# Antibody Fv variants against a bacterial SnoaL-like domain-containing protein

Target sequence: MNMNADGETAVGVVREFWRLMGTNDFHAVAAVLAEDFVLDWPQSNERIRGARNFAVLNSEYPAHGPWTFAIGRLVGGEGQAVSDVSVTDGVQQARAISFFTVVHRKITRIVEFWPEPYAAPYDRSHLVERID

Starting Fv: VH: EVQLVESGAEVKKPGSSVKVSCKASGGTSNFYFMSWVRQAPGQGLEWMGRILVFYDDTRYAQKFQGRVTITADESTSTAYMELSSLRSEDTAVYYCARRDPNNRSHALDYWGQGTTVTVSS VL: QSALTQPASVSGSLGQSVTISCTGTSSNIGPNGLVSWYQQHPGKAPNLMIYDSIRASGVSNRFSGSKSGNTASLTISGLQAEDEADYYCSSFTLRRGRVFGGGTKLTVL

Predicted starting complex, target first:
Amino acid sequence: MNMNADGETAVGVVREFWRLMGTNDFHAVAAVLAEDFVLDWPQSNERIRGARNFAVLNSEYPAHGPWTFAIGRLVGGEGQAVSDVSVTDGVQQARAISFFTVVHRKITRIVEFWPEPYAAPYDRSHLVERID
Amino acid sequence: EVQLVESGAEVKKPGSSVKVSCKASGGTSNFYFMSWVRQAPGQGLEWMGRILVFYDDTRYAQKFQGRVTITADESTSTAYMELSSLRSEDTAVYYCARRDPNNRSHALDYWGQGTTVTVSS
Amino acid sequence: QSALTQPASVSGSLGQSVTISCTGTSSNIGPNGLVSWYQQHPGKAPNLMIYDSIRASGVSNRFSGSKSGNTASLTISGLQAEDEADYYCSSFTLRRGRVFGGGTKLTVL
């Protein structure tokens, strides 16, 4: 019995999602999206509904060159997966933290965050240290 | 390799409409942006709007919102721009311009030869 | 008025270099604006020359583009007679869409 079958299936679908994103043919990503697919951006309180709107938004987003996506971590289980992906167009640098729901080998929902650096709110160096 | 051929010159009366066509050849995909850009005599270039052909998704410059309609017919590889309620200041050359799918800067890679529209009484 | 400011005209002698400026604001050129340059000979359609700092296919290496702050620049080195044309900058941002500069007539002396 493969106890990780749903996790491996979800991970496999999400890996294909990022491969398709890397082609920059955002229409092609529909192949792994469910008909009722939604993508939520909690940070801006926005929802993309459907593969059409997903493809339009990504195709219009300004870039200095083709987008590339490098998976740092991708973990999954029970029809869920989470990816930490580095994103660049050769000039801009970003990270996407995305939570995927996968049903019947299709992504039905993504909840996605675009973290940004922020300054420490006050001096707490007696409790923390620098990562670098 | 993509070539854009526009319809012929038109003379129109104020208050009427004009519909200019732009036929694409040499492309392999229906997933592309087609923009319309006009140029009045002795003036600069003015972006009017665009369509993402595969999805019939349009976006118009605010100046033209309500007067311009951009459409496409995938079966004939032809895009259309219709401008209504014509006035003399709409006299211009109207260009279609296509973005290369691999150009993420939204630059306009391919241009039609232009269609002259003259609005006079 | 155009959202992007270009000089109305520039001139240079054969073999020399000229630079055409395109000045906007942080909302149309700045760090997020994508700038492209178009050449237009009389009676002809515009032709893409530069997008960002990249030359379009078939464009001579005599043409280069750069951006600093809210100003983009097109530099043409080794001026030739056929470079005499109108030049337009354009920017694209998600908020504003596409806008063009007013154009610059280049005269080759």
């Amino acid at each position: 019995m493969n106890m990780n079958a749903d996790g491996e299936t979800a991970v496999g679908v999400v890996r294909e999602f990022w491969r398709l994103m890397g082609t920059n043919d955002f229409h092609a990503v529909a192949a792994v999206l469910a008909e009722d697919f939604v993508l939520d951006w909690p940070q801006s309180n926005e929802r993309i509904r459907g593969a059409r709107n997903f493809a339009v938004l990504n195709s219009e987003y300004p870039a200095h060159g083709p987008w590339t996506f490098a998976i740092g971590r991708l973990v999954g289980g029970e029809g869920q997966a989470v990816s930490d992906v580095s994103v660049t167009d050769g000039v801009q640098q970003a990270r996407a933290i995305s939570f995927f729901t996968v049903v019947h080998r299709k992504i039905t929902r993504i909840v996605e965050f675009w973290p940004e650096p922020y300054a420490a709110p006050y001096d707490r160096s007696h409790l923390v240290e620098r990562i670098d | 390799e993509v070539q854009l051929v526009e319809s012929g010159a038109e003379v129109k009366k104020p208050g009427s409409s004009v519909k200019v066509s732009c036929k694409a050849s040499g492309g392999t995909s229906n997933f592309y942006f087609m923009s319309w850009v006009r140029q009045a005599p002795g003036q600069g270039l003015e972006w009017m709007g665009r369509i993402l052909v595969f999805y019939d998704d349009t976006r118009y410059a605010q100046k033209f919102q309500g007067r311009v309609t951009i459409t496409a017919d995938e079966s004939t590889s032809t895009a259309y721009m219709e401008l209504s309620s014509l006035r003399s200041e709409d006299t211009a050359v109207y260009y279609c311009a296509r973005r290369d799918p691999n150009n993420r800067s939204h630059a306009l890679d391919y241009w039609g030869q232009g269609t002259t529209v003259t609005v006079s009484s | 008025q155009s959202a992007l400011t270009q000089p109305a005209s520039v001139s240079g002698s054969l073999g020399q270099s000229v630079t055409i400026s395109c000045t906007g604001t942080s909302s149309n050129i700045g760090p997020n604006g994508l700038v492209s340059w178009y050449q237009q000979h009389p009676g002809k359609a515009p032709n893409l020359m530069i997008y960002d700092s990249i030359r379009a296919s078939g464009v001579s290496n005599r043409f280069s583009g750069s951006k600093s702050g809210n100003t983009a620049s097109l530099t043409i080195s080794g001026l030739q007679a056929e470079d005499e044309a109108d030049y337009y900058c354009s920017s694209f941002t998600l908020r504003r869409g596409r806008v063009f500069g007013g154009g610059t007539k280049l005269t080759v002396l």

The site spans two main stretches of the target, Asn24 to His27 and a helix and loop running from Ala51 to Trp67. In the starting design, VH covers His27 and the helix, while CDR-H3 and VL meet Glu60 and the loop beyond it.

Binder residues are marked VH or VL, unmarked residues are the target's, and numbering is sequential along each chain. All structures and outcomes are model predictions, so experiments might show something different. Each variant is built on and compared with the incumbent, the best design so far.

## The Pro62 loop and the helix

Mutating VL Leu34 to Ser is predicted to be tolerated, with about the same rank. Leucine rests against Pro62, Ala63 and His64, whereas serine only grazes the first two, so a large side chain seems dispensable here. The starting design remains the incumbent.

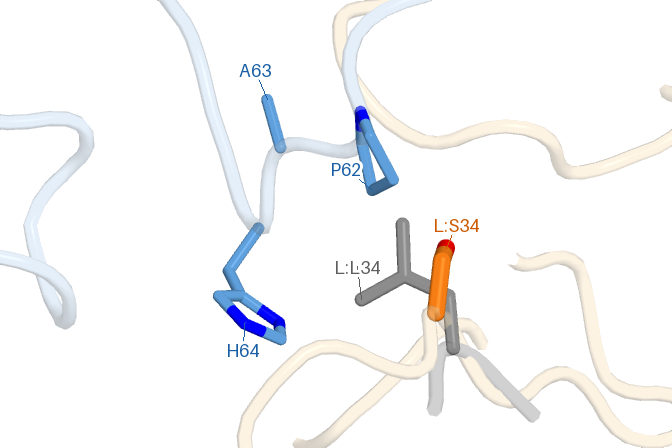
VL Leu34 to Ser beside Pro62, Ala63 and His64, with the old side chain gray, the new one orange and target residues blue. In every panel, a dashed line is a polar contact in that particular model; the description keeps to bonds found in a majority of the models.

With VH Arg59 to Tyr, the design ranks worse and is set aside. Arginine makes only glancing contact with Glu60, and the variant cannot be placed reliably on the target. Losing a positive charge near that carboxylate may be the cost.

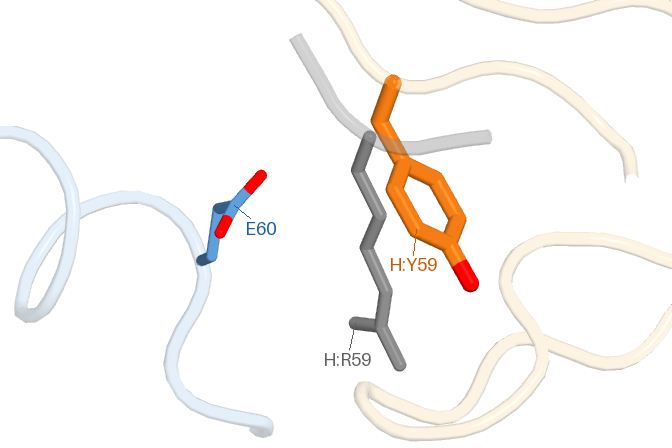
VH Arg59 to Tyr, shown with target Glu60.

Combining VH Phe54 to Ile with VH Asp57 to Ser gives a far poorer predicted binder. In the incumbent, the phenylalanine lies against His27 and the aspartate against Val56. The variant has no trustworthy modelled arrangement, and the effects of the two mutations cannot be separated.

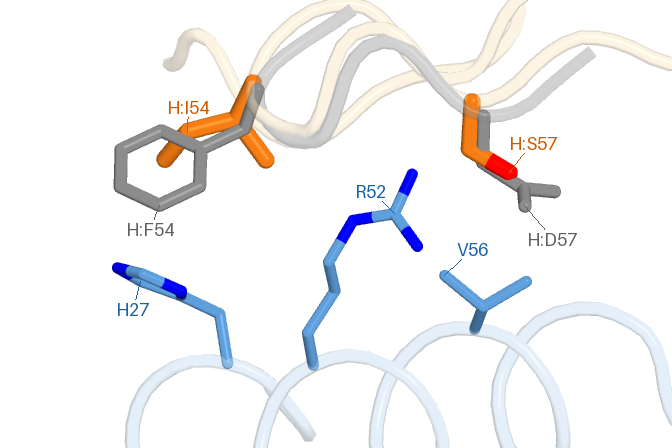
VH Phe54 to Ile and VH Asp57 to Ser, with target His27, Arg52 and Val56.

VH Arg50 to Phe together with VH Tyr55 to Met is predicted to be severely damaging. The arginine forms a salt bridge with Glu60. The tyrosine hydrogen-bonds to His27, makes a backbone hydrogen bond with Arg52, and lies along Arg52, Ala55 and Val56. Where the variant sits is uncertain, but phenylalanine has no charge and methionine no hydroxyl, so either could remove a polar anchor.

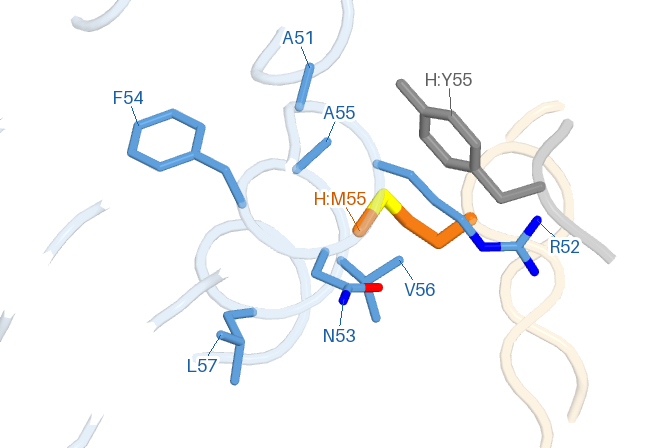
VH Tyr55 to Met, overlaid on the incumbent's pose, with target residues Ala51 through Leu57.

## CDR-H3 and the Asn24 and Asp25 edge

VH Pro101 to Ala ranks better, and this variant becomes the incumbent. Proline has no consistent target contact and alanine merely brushes Ser59, so contacts explain little. Removing the proline ring may let the CDR-H3 backbone settle more comfortably.

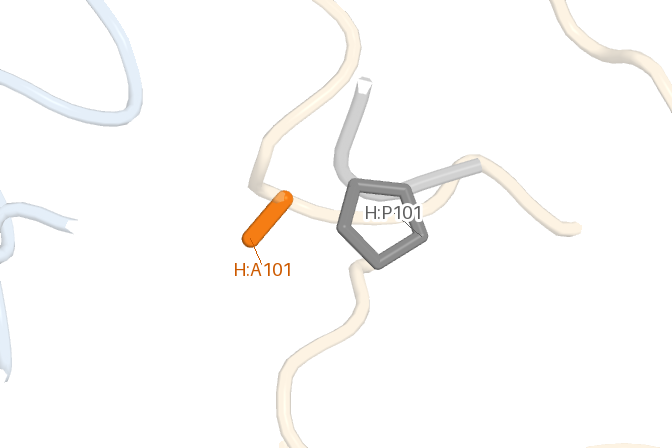
VH Pro101 to Ala, with no target residue near enough to draw.

The variant pairing VH Asn102 to Arg with VL Leu34 to Val is predicted to bind more tightly, and both mutations are carried forward. Asparagine scarcely reaches Asn24 and Asp25, while the longer arginine lies against both and brings positive charge toward the aspartate. Valine keeps Ala63 and His64 but loses Pro62. Nearby, VH Arg104 gains a hydrogen bond to Asn24 and contact with Pro62, giving up Gly65 and a bond to the Ser59 backbone. The added reach is a plausible cause, though neither mutation is tested alone.

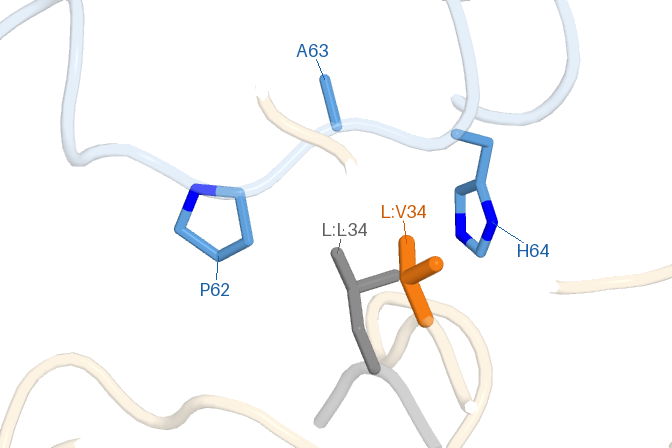
VL Leu34 to Val, shown with target Pro62, Ala63 and His64.

## Around Val56 and Glu60

Changing VH Leu52 to Arg makes the design underperform badly in silico. Leucine makes a nonpolar contact with Val56, and no dependable placement emerges for the variant. A long, charged side chain probably fits poorly on this hydrophobic patch, and leucine stays.

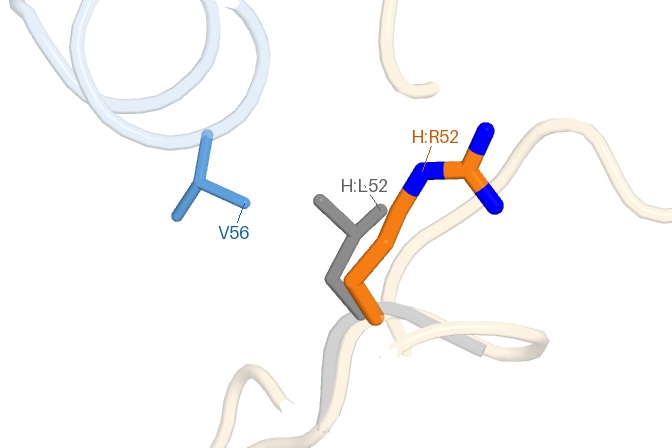
VH Leu52 to Arg, overlaid on the incumbent's pose beside target Val56.

VL Phe92 to Lys ranks far worse. The ring sits against Glu60 and Pro62, and lysine replaces that packing with a hydrogen bond to the Glu60 backbone. VH Arg104 also loses its Asn24 hydrogen bond and its packing against Pro62 and Ala63, while VH Asp57 ends up near the like-charged Glu60. The new bond apparently cannot make up for the aromatic surface.

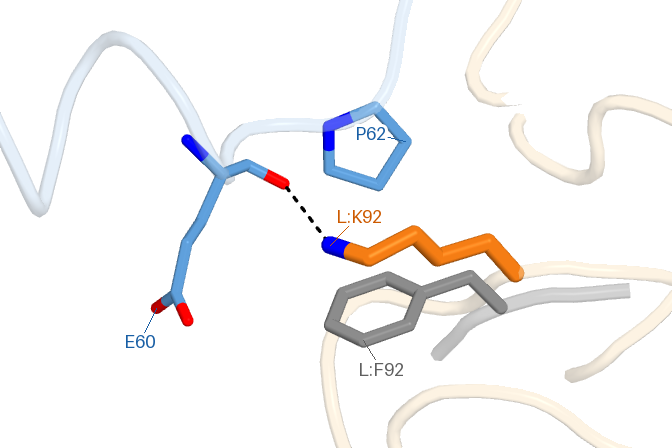
VL Phe92 to Lys, shown with target Glu60 and Pro62.

With VH Asp57 to Val, the Fv is predicted to bind much more weakly. In this incumbent the aspartate forms a salt bridge with Arg52 as well as touching Val56. Valine preserves only the Val56 contact, and VH Arg102 comes away from Asn24 and Asp25. This suggests that the charge matters beyond simple packing.

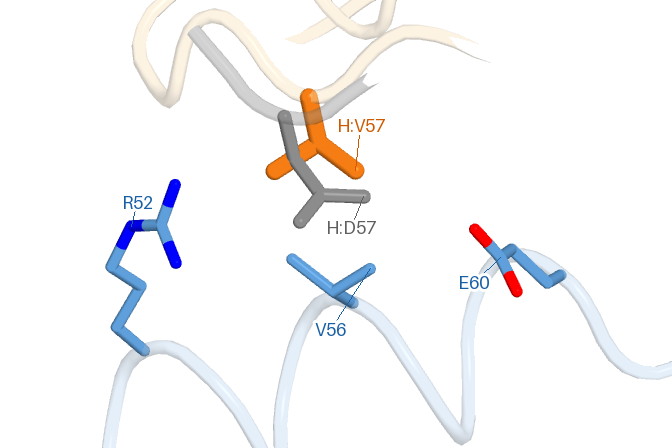
VH Asp57 to Val among target Arg52, Val56 and Glu60.

## The His27 and His64 flanks

VH Phe54 to Val plus VL Ile54 to Asn is predicted to be advantageous, and the pair joins the incumbent. Valine maintains the contact with His27, so an aromatic ring seems unnecessary there. The VL isoleucine has no stable target contact, and asparagine just reaches His64. These small differences do not reveal which mutation helps.

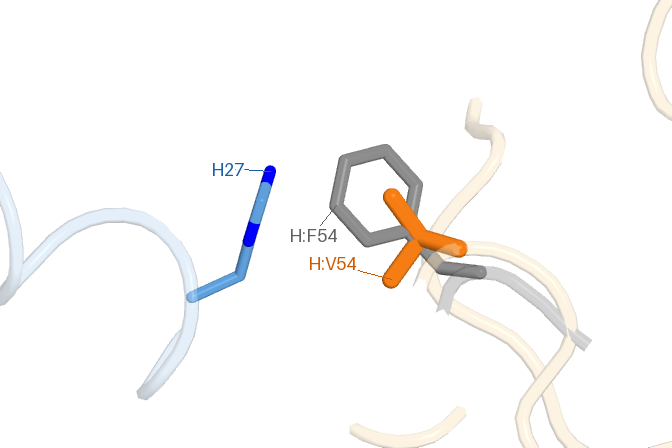
VH Phe54 to Val next to target His27.

## CDR-H3 and its neighbours

A variant carrying VH Arg104 to His and VL Leu94 to Asp ranks far worse. Histidine retains the hydrogen bonds to Asn24 and Ala63 and much of the arginine's packing, but loses Tyr61 and Pro62. Leucine rests on Glu60, Tyr61 and Pro62, whereas aspartate makes no lasting contact, perhaps because Glu60 repels it. Both mutations withdraw from the same patch, so either could be responsible.

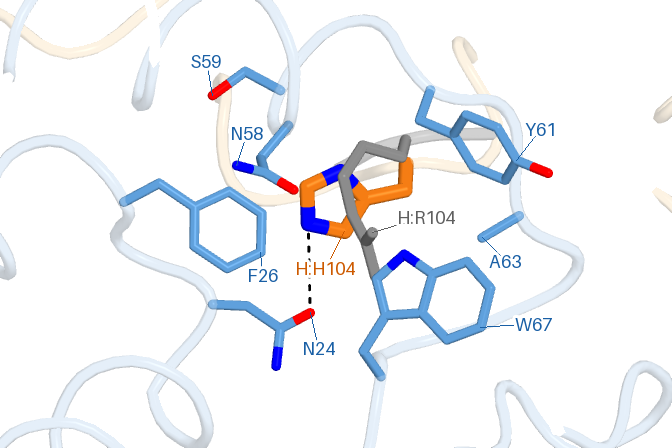
VH Arg104 to His, with target residues including Asn24, Phe26, Tyr61, Ala63 and Trp67.

Reverting VH Ala101 to Pro and VH Arg102 to Asn produces a far poorer predicted binder. The light touch on Ser59 disappears, contact with Asn24 and Asp25 becomes marginal, and VH Arg104 trades Tyr61 for Gly65. The result supports keeping the alanine and arginine, without dividing the credit between them.

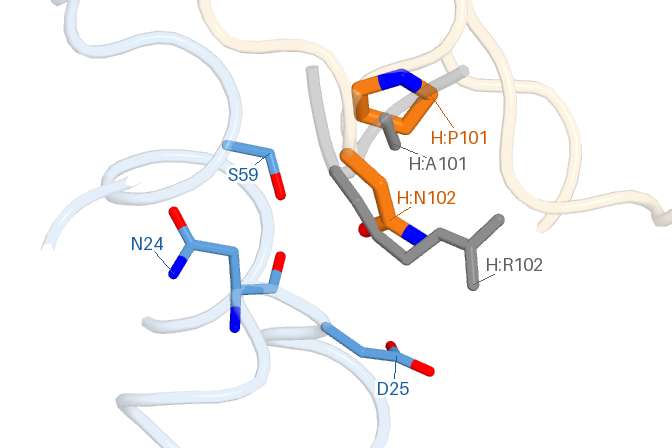
VH Ala101 to Pro and VH Arg102 to Asn, with target Asn24, Asp25 and Ser59.

Together, VH Asp57 to Thr and VH Arg102 to Lys are predicted to be highly damaging. Threonine gives up the Arg52 salt bridge and only skims Arg52 and Val56. Lysine forms a salt bridge with Asp25 but leaves Asn24. The outcome fits a need for negative charge at VH position 57, although the lysine may share the blame.

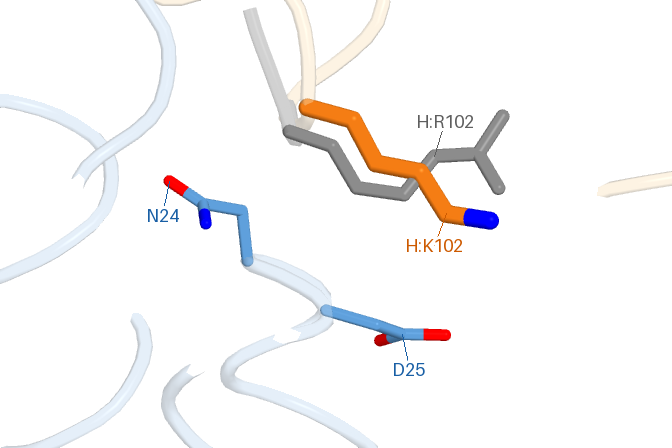
VH Arg102 to Lys beside target Asn24 and Asp25.

With VH Arg104 to Ser and VL Leu94 to Pro, the design underperforms in silico. Serine offers a hydrogen bond to the Gly65 backbone in place of the arginine's broad contacts across both stretches of the site. Proline keeps only Pro62, and VH His106 loses its own contact with that residue. The smaller side chains probably cover too little surface, though their separate effects are unknown.

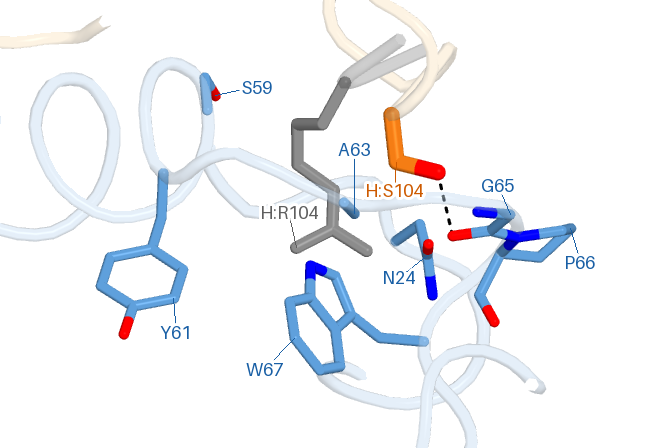
VH Arg104 to Ser, with target residues including Asn24, Ser59, Ala63, Gly65 and Trp67.

## CDR-H1 and CDR-H2 at His27

The VH Tyr55 to Asn variant is predicted to bind more weakly. Asparagine still touches Arg52 but lacks the tyrosine's hydrogen bonds and its packing against His27, Ala55 and Val56. The salt bridge between VH Asp57 and Arg52 also disappears. A short polar side chain seems unable to span from the helix to His27.

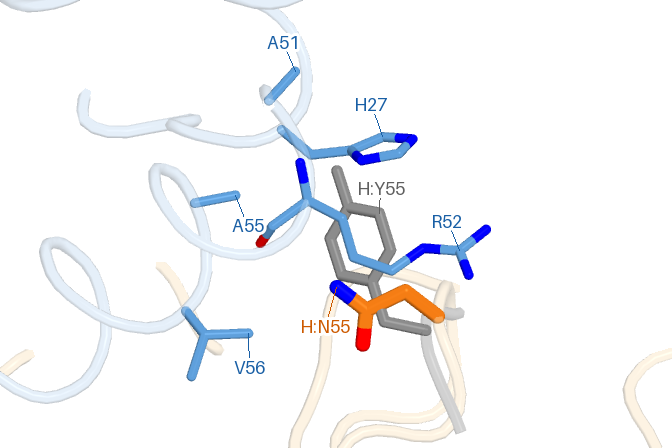
VH Tyr55 to Asn, with target His27, Ala51, Arg52, Ala55 and Val56.

Pairing VH Phe31 to Leu with VH Arg102 to Lys yields a poorer predicted binder. Phenylalanine covers Asp25, Phe26 and His27, while leucine reaches only His27. Lysine again keeps Asp25 and loses Asn24, this time without a salt bridge. Thinner coverage of this edge, from either mutation or both, may explain the drop.

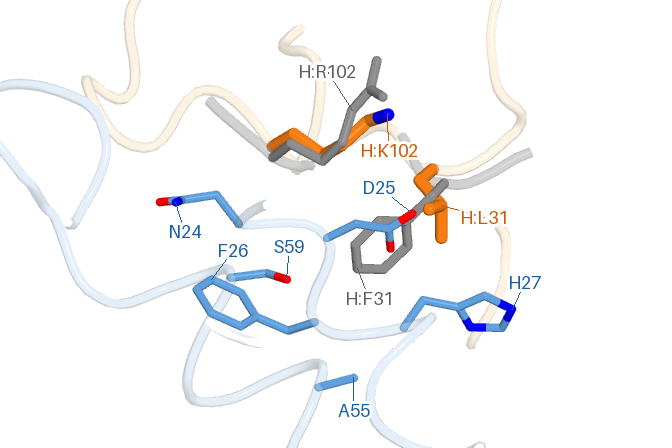
VH Phe31 to Leu and VH Arg102 to Lys, with target Asn24 through His27, Ala55 and Ser59.

## The whole interface

The best design overall carries VH Phe54 to Val, VH Pro101 to Ala, VH Asn102 to Arg, VL Leu34 to Val and VL Ile54 to Asn. It ranks far better than the start, and its interface is modelled with confidence.

Final Fv: VH: EVQLVESGAEVKKPGSSVKVSCKASGGTSNFYFMSWVRQAPGQGLEWMGRILVVYDDTRYAQKFQGRVTITADESTSTAYMELSSLRSEDTAVYYCARRDARNRSHALDYWGQGTTVTVSS VL: QSALTQPASVSGSLGQSVTISCTGTSSNIGPNGVVSWYQQHPGKAPNLMIYDSNRASGVSNRFSGSKSGNTASLTISGLQAEDEADYYCSSFTLRRGRVFGGGTKLTVL

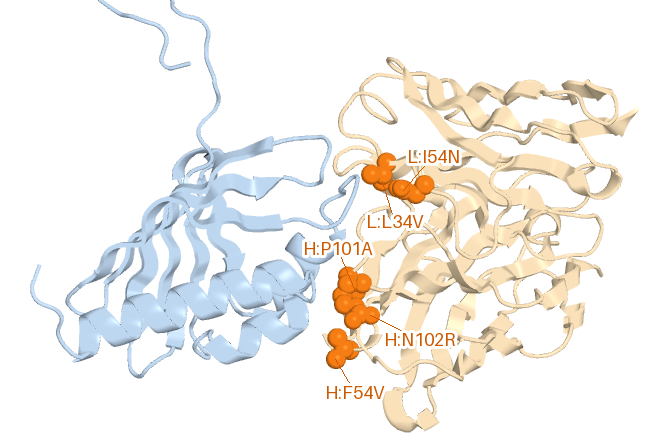
The final complex, with the target pale blue, the binder pale orange and side chains that differ from the start as orange spheres.

Along the helix, the predictions favor complementary charges around a nonpolar centre: arginines at VH 50 and VH 59 facing Glu60, aspartate at VH 57 facing Arg52, and leucine at VH 52 on Val56. They also favor aromatic rings at VH 31 and VH 55 beside His27, long arginines at VH 102 and VH 104 reaching Asn24, and hydrophobic VL Phe92 and VL Leu94 against Pro62. Valine appears sufficient at VH 54 and VL 34.

The same predictions argue against proline at VH 101, a neutral residue at VH 57, charges at VH 52, VL 92 or VL 94, and shortening the large contact residues. That advice is firmest where a single mutation tests it, and more tentative for VH 31, VH 50, VH 102, VH 104 and VL 94, which change only in pairs.